The target was a bacterial GNAT family acetyltransferase: MRPQFEPRRGSERMTIIKLFDNLTHREPVIALWEAIFGYETAHNSPGLVIDKKIAINDELFFVALLDAEVVGTTMAGYDGHRGWIYSVAVHPGHRKQGIGTSLVSHAERALIERGCVKINLQIAQGNESVAAFYSSLGYAEEKRVSMGKRIDENSSISSFSPDTNG

The starting design was a 70-residue minibinder: MSEEERKRRRLSPEEREAFKRGVKALIRRVEKSPEKFSEEEKRIFQKLLRMYAKGEHVLEARELLRKFDR

The predicted pose of the binder on its target:
Amino acid sequence: MRPQFEPRRGSERMTIIKLFDNLTHREPVIALWEAIFGYETAHNSPGLVIDKKIAINDELFFVALLDAEVVGTTMAGYDGHRGWIYSVAVHPGHRKQGIGTSLVSHAERALIERGCVKINLQIAQGNESVAAFYSSLGYAEEKRVSMGKRIDENSSISSFSPDTNG
Amino acid sequence: MSEEERKRRRLSPEEREAFKRGVKALIRRVEKSPEKFSEEEKRIFQKLLRMYAKGEHVLEARELLRKFDR
């Protein structure tokens, strides 16, 4: 009885979403992020980002696999008030195959299981294709002023100057 | 030819396909039973994955893969 076993849905490879595993997924994820985001500094290096997420130990870091290859990632976070989705990446050679939708849907389910009722995310200004993607998933633009403060550097708030040489 | 130059030789198309199959098989083995691999083997595996993920389909990477032959 024999080895010409087929998947039930023909011969298509199925995308599998799994929890990030530092042994088997770390290096492929780093390579993916470097190709898409261009991390080049020690401060925001992919390895440091991964280490910090693992240390949170919230099980909200997912990878998309196709034939054992990492073809996408997402991270999520839940602070007890809001869910957050970030670090969504899809390998350029695998776009338009529903991988981004699968990743976001998986993260949404994980947040719902934790009692989350609203999910936020941020999109770089002018990124119309990413905005359209999330709109197709039911996300809507909210008219809010977004404010951030860097804590790990002497912030511009204290100086009111573009010069950070203190 | 120096040893460094030999290690950087790019695999032929046929060699590359066999290499890719081997890496995927190794990934599945490690995923299934990570406890069966030593810390040194895990370090070699991570180096191999780094080269593989960056598209470095070269002789050195294949030599790393072959350290896991049975």

The site centered on a helical stretch of the target, from L23 to A35, that mixed nonpolar side chains with the acids E27 and E34. Beside it lay the target's K18 and the run from D67 to V70. The binder faced this surface with its second and third helices. All structures and effects described here came from computation, not experiment.

The first trial, F45Y, added a hydroxyl to a ring that rested on the target's L23 and T24. The variant underperformed badly in silico. It had no reliable binding arrangement, perhaps because the hydroxyl lacked room or a partner with the helices placed this way.

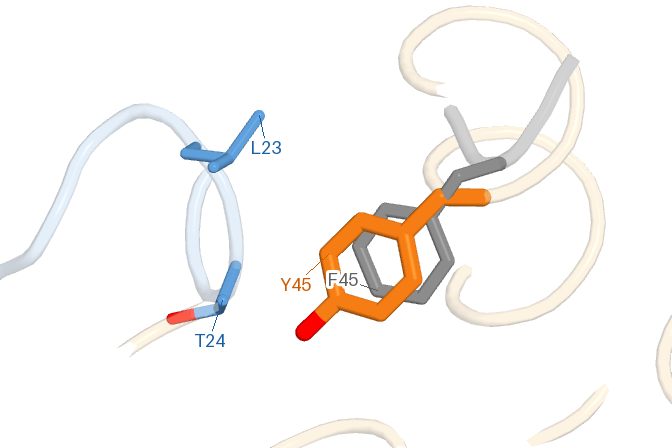
F45Y near target L23 and T24, with the old side chain gray, the new one orange and target residues blue. Dashes in these pictures mark polar contacts in a single prediction; a bond that most other predictions lack is treated as absent in the text.

L49R replaced a leucine that lay against the target's T24 and E27. Predicted binding fell sharply. The arginine hydrogen-bonded to the backbone of target T24 and touched E27 and P28, but this probably did not repay the cost of confining a charge where leucine had fitted.

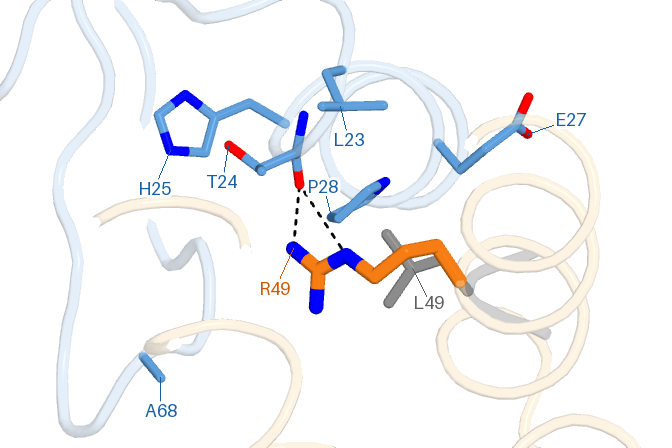
L49R among target T24, E27 and P28.

L49A/R50E/K54R altered the same leucine, an arginine that formed a salt bridge with target E27, and a lysine that grazed target E34. The combination was expected to hurt greatly. No dependable complex emerged. Lost nonpolar bulk and an acid facing an acid were both plausible causes, but could not be separated.

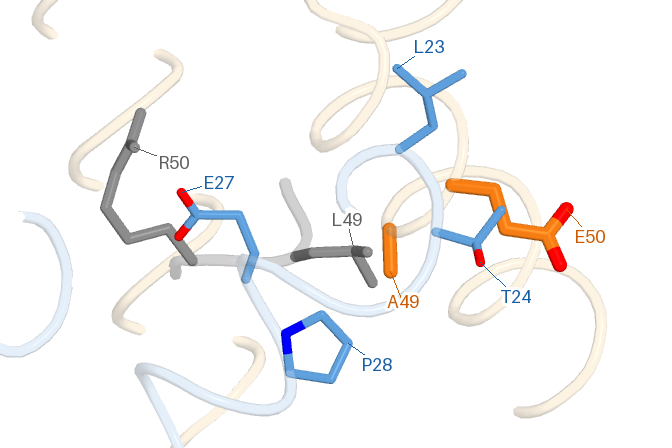
L49A and R50E near target L23, T24, E27 and P28.

Y52L removed a tyrosine that both leaned on and hydrogen-bonded to target E69. Much weaker binding was predicted, and the binder's placement became uncertain. Leucine has neither the flat ring nor the hydroxyl that presumably held this acid.

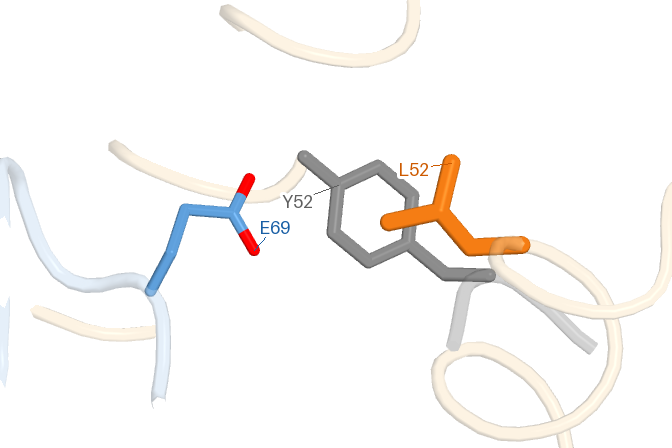
Y52L, overlaid on the earlier pose, beside target E69.

E31V changed the glutamate paired with target K18. It was predicted to diminish binding severely. The model found no convincing fit, possibly because valine offered the lysine no countercharge and also favors helices less.

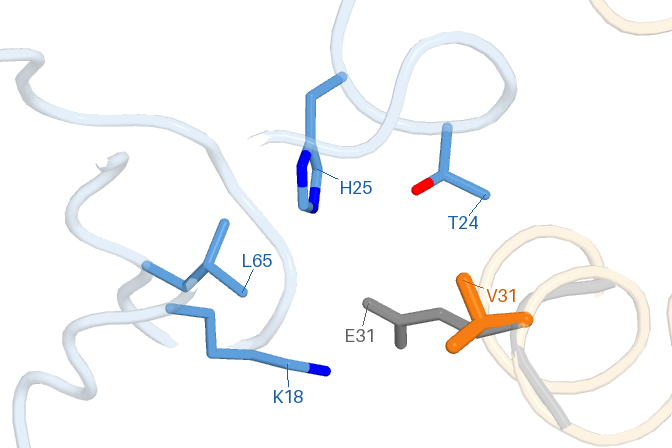
E31V, overlaid on the earlier pose, near target K18, T24, H25 and L65.

A53Y enlarged an alanine that only brushed the target's E27, P28 and A31. This variant outperformed the starting design in silico and became the current lead. The tyrosine settled against target P28, probably filling space that alanine had left open. Aromatic faces commonly pair well with proline rings.

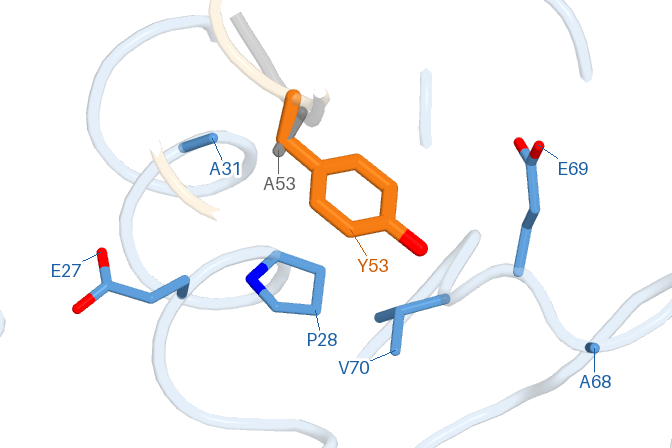
A53Y among target E27, P28, A31 and E69.

Y53D then exchanged that ring on target P28 for a short acid. The predicted loss of binding was large, and no credible pose remained. Aspartate probably could not cover the proline, and it brought negative charge near the target's E27 and E69.

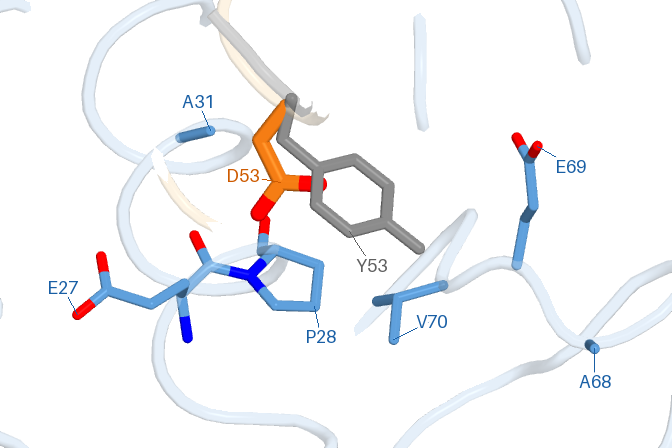
Y53D, overlaid on the earlier pose, near target E27, P28 and E69.

E31R/F45R/Y53D changed three contacts together. In the current lead, binder E31 engaged target K18 and H25, F45 lay on target L23 and T24, and Y53 met target P28. The variant fell far behind in silico and could not be placed reliably. Y53D had been enough to do this alone, so little could be learned about the arginines.

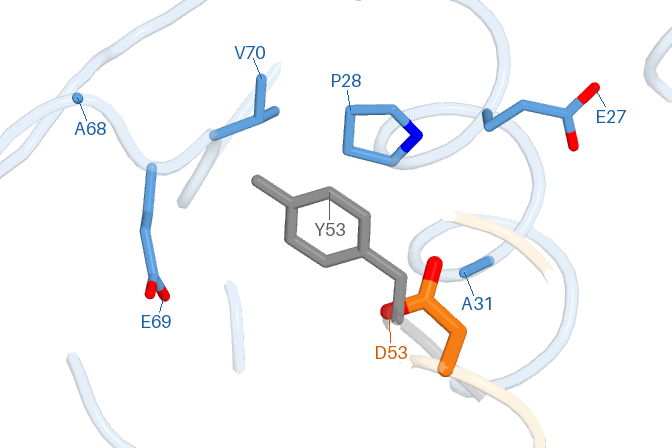
Y53D from the triple change, overlaid on the earlier pose, near target E27, P28 and E69.

L49A/R50Q/K54E revisited the leucine on target T24 and E27, along with two bases that now bridged to target E27 and E34. It was expected to hurt badly. The complex was poorly defined, consistent with a smaller nonpolar patch and less attraction to the acidic helix, though no single change was isolated.

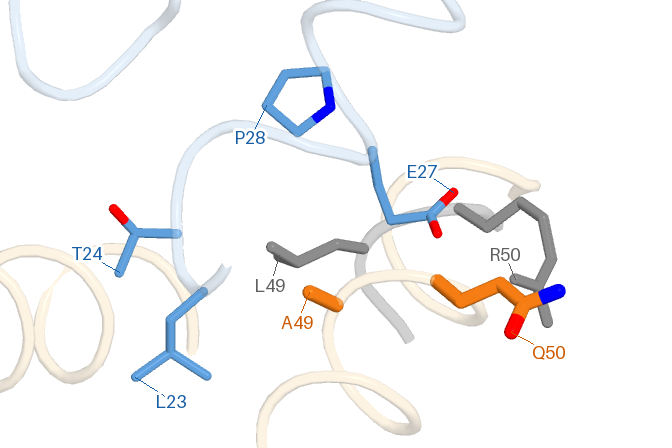
R50Q and L49A near target L23, T24, E27 and P28.

E31Y/K42L/Y53F replaced the partner of target K18 and H25, a lysine resting on target L23, and the tyrosine on target P28. This design was predicted to bind far more weakly, with no trustworthy arrangement. As with valine and arginine at binder position 31, the lost salt bridge was a suspect, but the other changes could also have mattered.

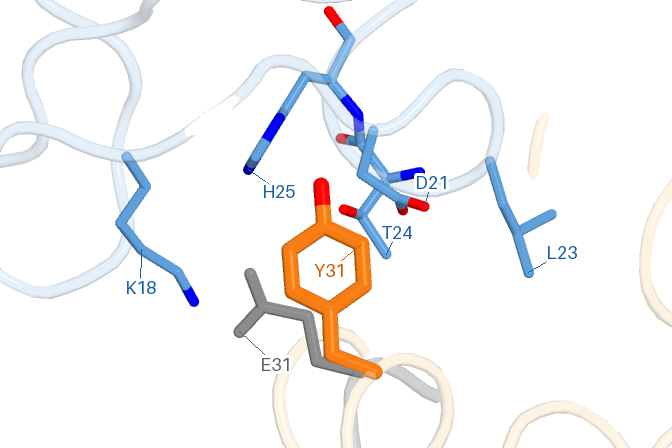
E31Y, overlaid on the earlier pose, near target K18, T24 and H25.

Q46R changed a glutamine that touched target L23 and hydrogen-bonded to the backbone of target N22. Predicted binding stayed about level, and the change was not kept. Arginine retained only the L23 contact. Binder Y53 gained contact with target E27 and took over Y52's hydrogen bond to target E69, while binder R50 lost its salt bridge. These gains and losses apparently canceled.

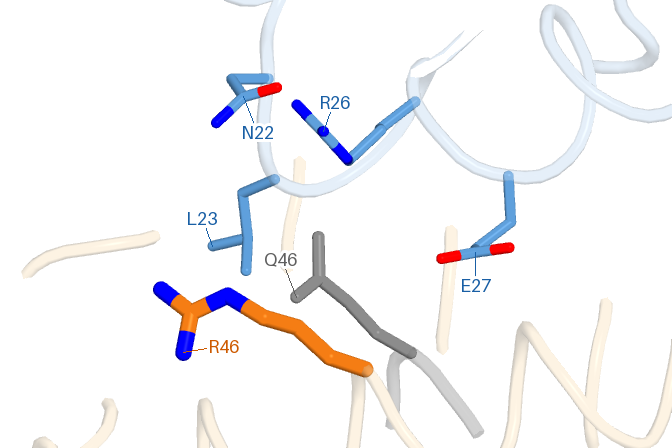
Q46R near target N22, L23, R26 and E27.

R28Q neutralized an arginine that bridged to target D67 and lay against target A68. It made little difference in silico and was set aside. Glutamine only skimmed A68, and two other links disappeared, from binder K24 to target D67 and from binder Y52 to target E69. The salt bridges to D67 thus seemed dispensable, as exposed ion pairs often are.

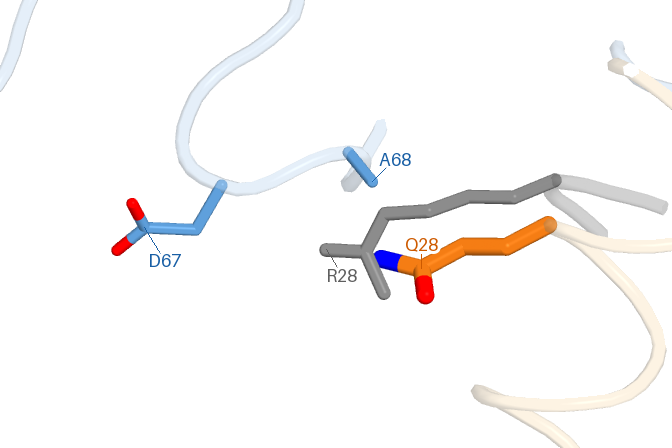
R28Q beside target D67 and A68.

V30F/F45Y/Q46R changed two residues that lay on target L23 and T24, plus the glutamine at target N22 and L23. The combination was predicted to boost binding and became the current lead.

The binder shifted on the target. Its F30 met target T24, and Y45 moved onto target E27 and P28. Binder R46 formed a salt bridge with target E27 and lay along I30 and A31, although it came near the like charge of target R26. Binder I27 gained target A68 and E69, and binder P34 gained target L23, while the bridges to target D67 were lost. F45Y alone had been strongly unfavorable and Q46R neutral, so their effects appeared to depend on context. V30F was never tried alone, and the gain belonged to the set.

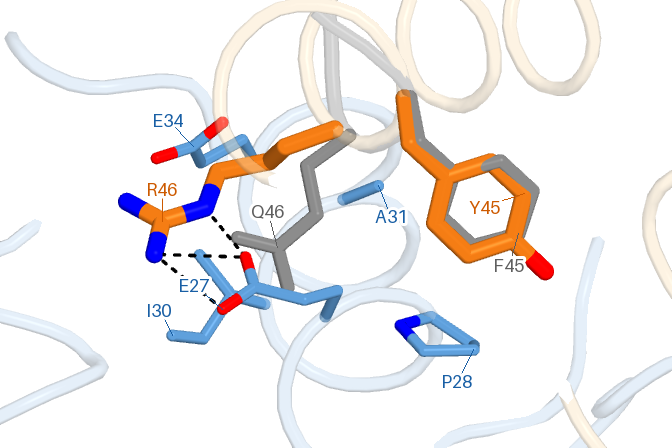
Q46R and F45Y near target E27, P28, I30 and A31, with the old binder overlaid on the new pose.

I27Y enlarged the isoleucine lying on target A68 and E69. The variant underperformed the current lead in silico. Tyrosine kept both contacts and reached target P28 and V70 as well. The added contacts did not explain the decline, though the ring may have crowded a space suited to isoleucine.

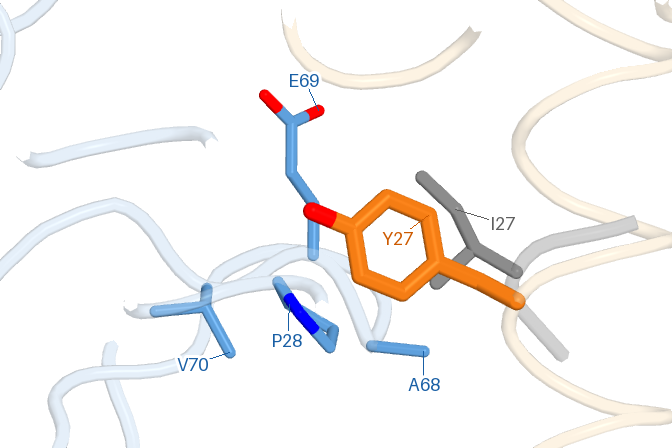
I27Y among target P28, A68, E69 and V70.

K42S shortened a lysine that now rested on target E27. Weaker binding was predicted. Serine made no lasting contact, and binder Y45 lost its hold on target E27 and P28, despite new contacts from binder R28, L49 and Y53. The long, positive side chain had probably helped seat this part of the helix.

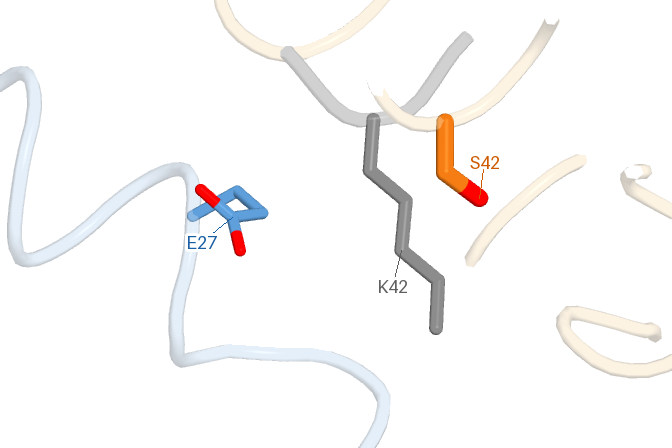
K42S beside target E27.

R28A trimmed an arginine that by now only grazed target D67 and A68. The change was expected to hurt greatly. Alanine did not engage the target, and binder I27 lost target A68. These small losses hardly explained the size of the effect. Since glutamine had been tolerated in the earlier pose, side-chain length may have mattered more than charge.

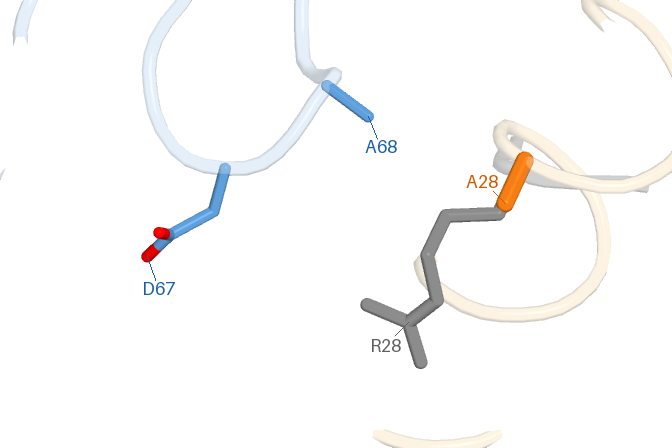
R28A beside target D67 and A68.

R50D reversed the charge of an arginine that now lay along target A31 and bridged to target E34. Predicted binding dropped steeply, leaving no well-defined complex. Repulsion from E34 and lost reach were likely reasons, in keeping with the earlier combinations that removed this arginine.

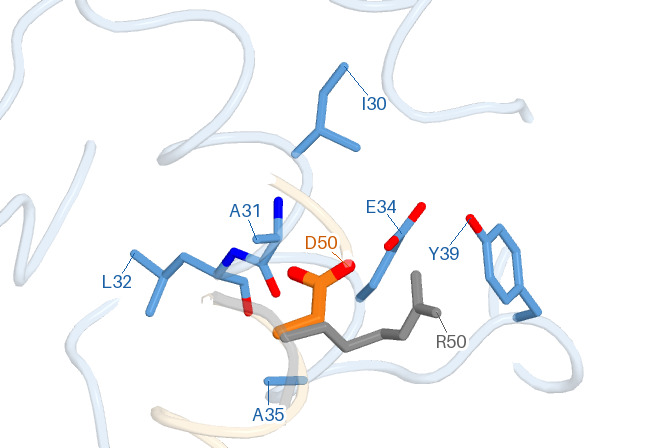
R50D, overlaid on the earlier pose, near target A31, E34 and A35.

F37Y added a hydroxyl to a binder loop residue that made no consistent contact with the target. The variant was predicted to bind more tightly and became the current lead. Tyrosine also stayed clear of the target, so contacts did not explain the gain. An effect on the binder's own loop was possible.

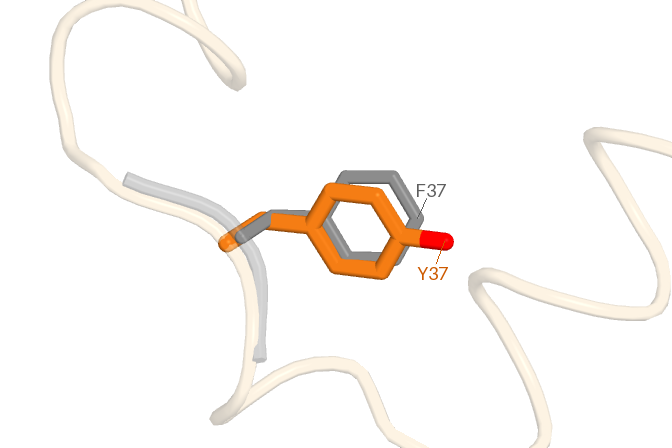
F37Y, with no target residue close enough to be drawn.

P34L replaced a loop proline that sat on target L23 and T24. It underperformed by a wide margin in silico. Leucine kept only L23. Although a few contacts formed elsewhere, binder I27, K42 and Y45 lost target E69, E27 and P28, respectively. Proline's rigidity had probably helped hold the two helices in register.

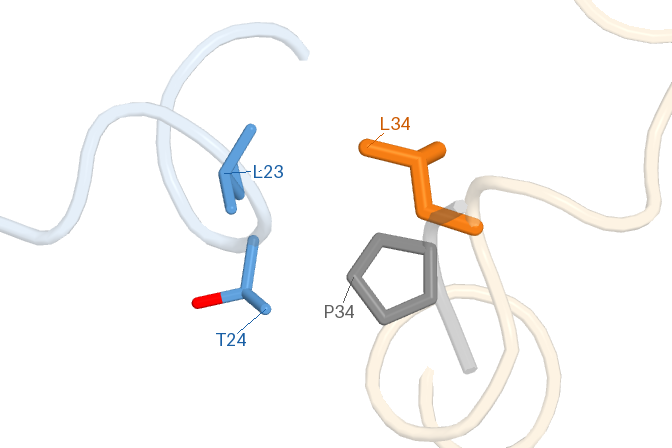
P34L beside target L23 and T24.

The best design overall carried V30F/F37Y/F45Y/Q46R/A53Y. It far outperformed the starting design in silico, and its interface was modelled with confidence. Its sequence was: MSEEERKRRRLSPEEREAFKRGVKALIRRFEKSPEKYSEEEKRIYRKLLRMYYKGEHVLEARELLRKFDR

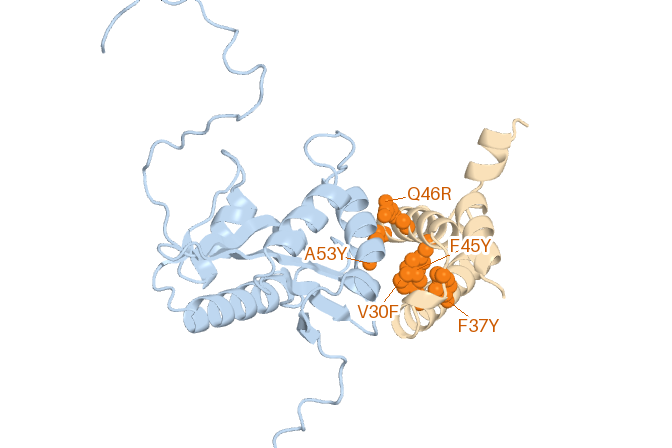
The final complex, with the target pale blue, the binder pale orange and side chains that differ from the start shown as orange spheres.

Against this target, the predictions favored long, positive side chains facing the acidic helix, with binder K42 and R46 at target E27 and binder R50 at target E34. They favored nonpolar cover for the rest of that stretch: binder F30 on target T24, a rigid P34 on target L23 and T24, and Y45 and L49 on target P28. Tyrosines suited the region around target E69. Binder Y52 hydrogen-bonded to that acid, while Y53 finally lay among target A31, L32, E69 and H91 and hydrogen-bonded to the backbone of V70. Isoleucine at binder position 27 suited target A68 and E69, and tyrosine was preferred at 37 without touching the target.

The predictions disfavored acids at binder positions 50 and 53, arginine at 49, leucine at 34 or 52, tyrosine at 27, and very short side chains at 28 or 42. Every variant that replaced binder E31 fared poorly, though all were tried while it still paired with target K18. Tyrosine at 45 was favored only alongside F30 and R46, in the shifted pose.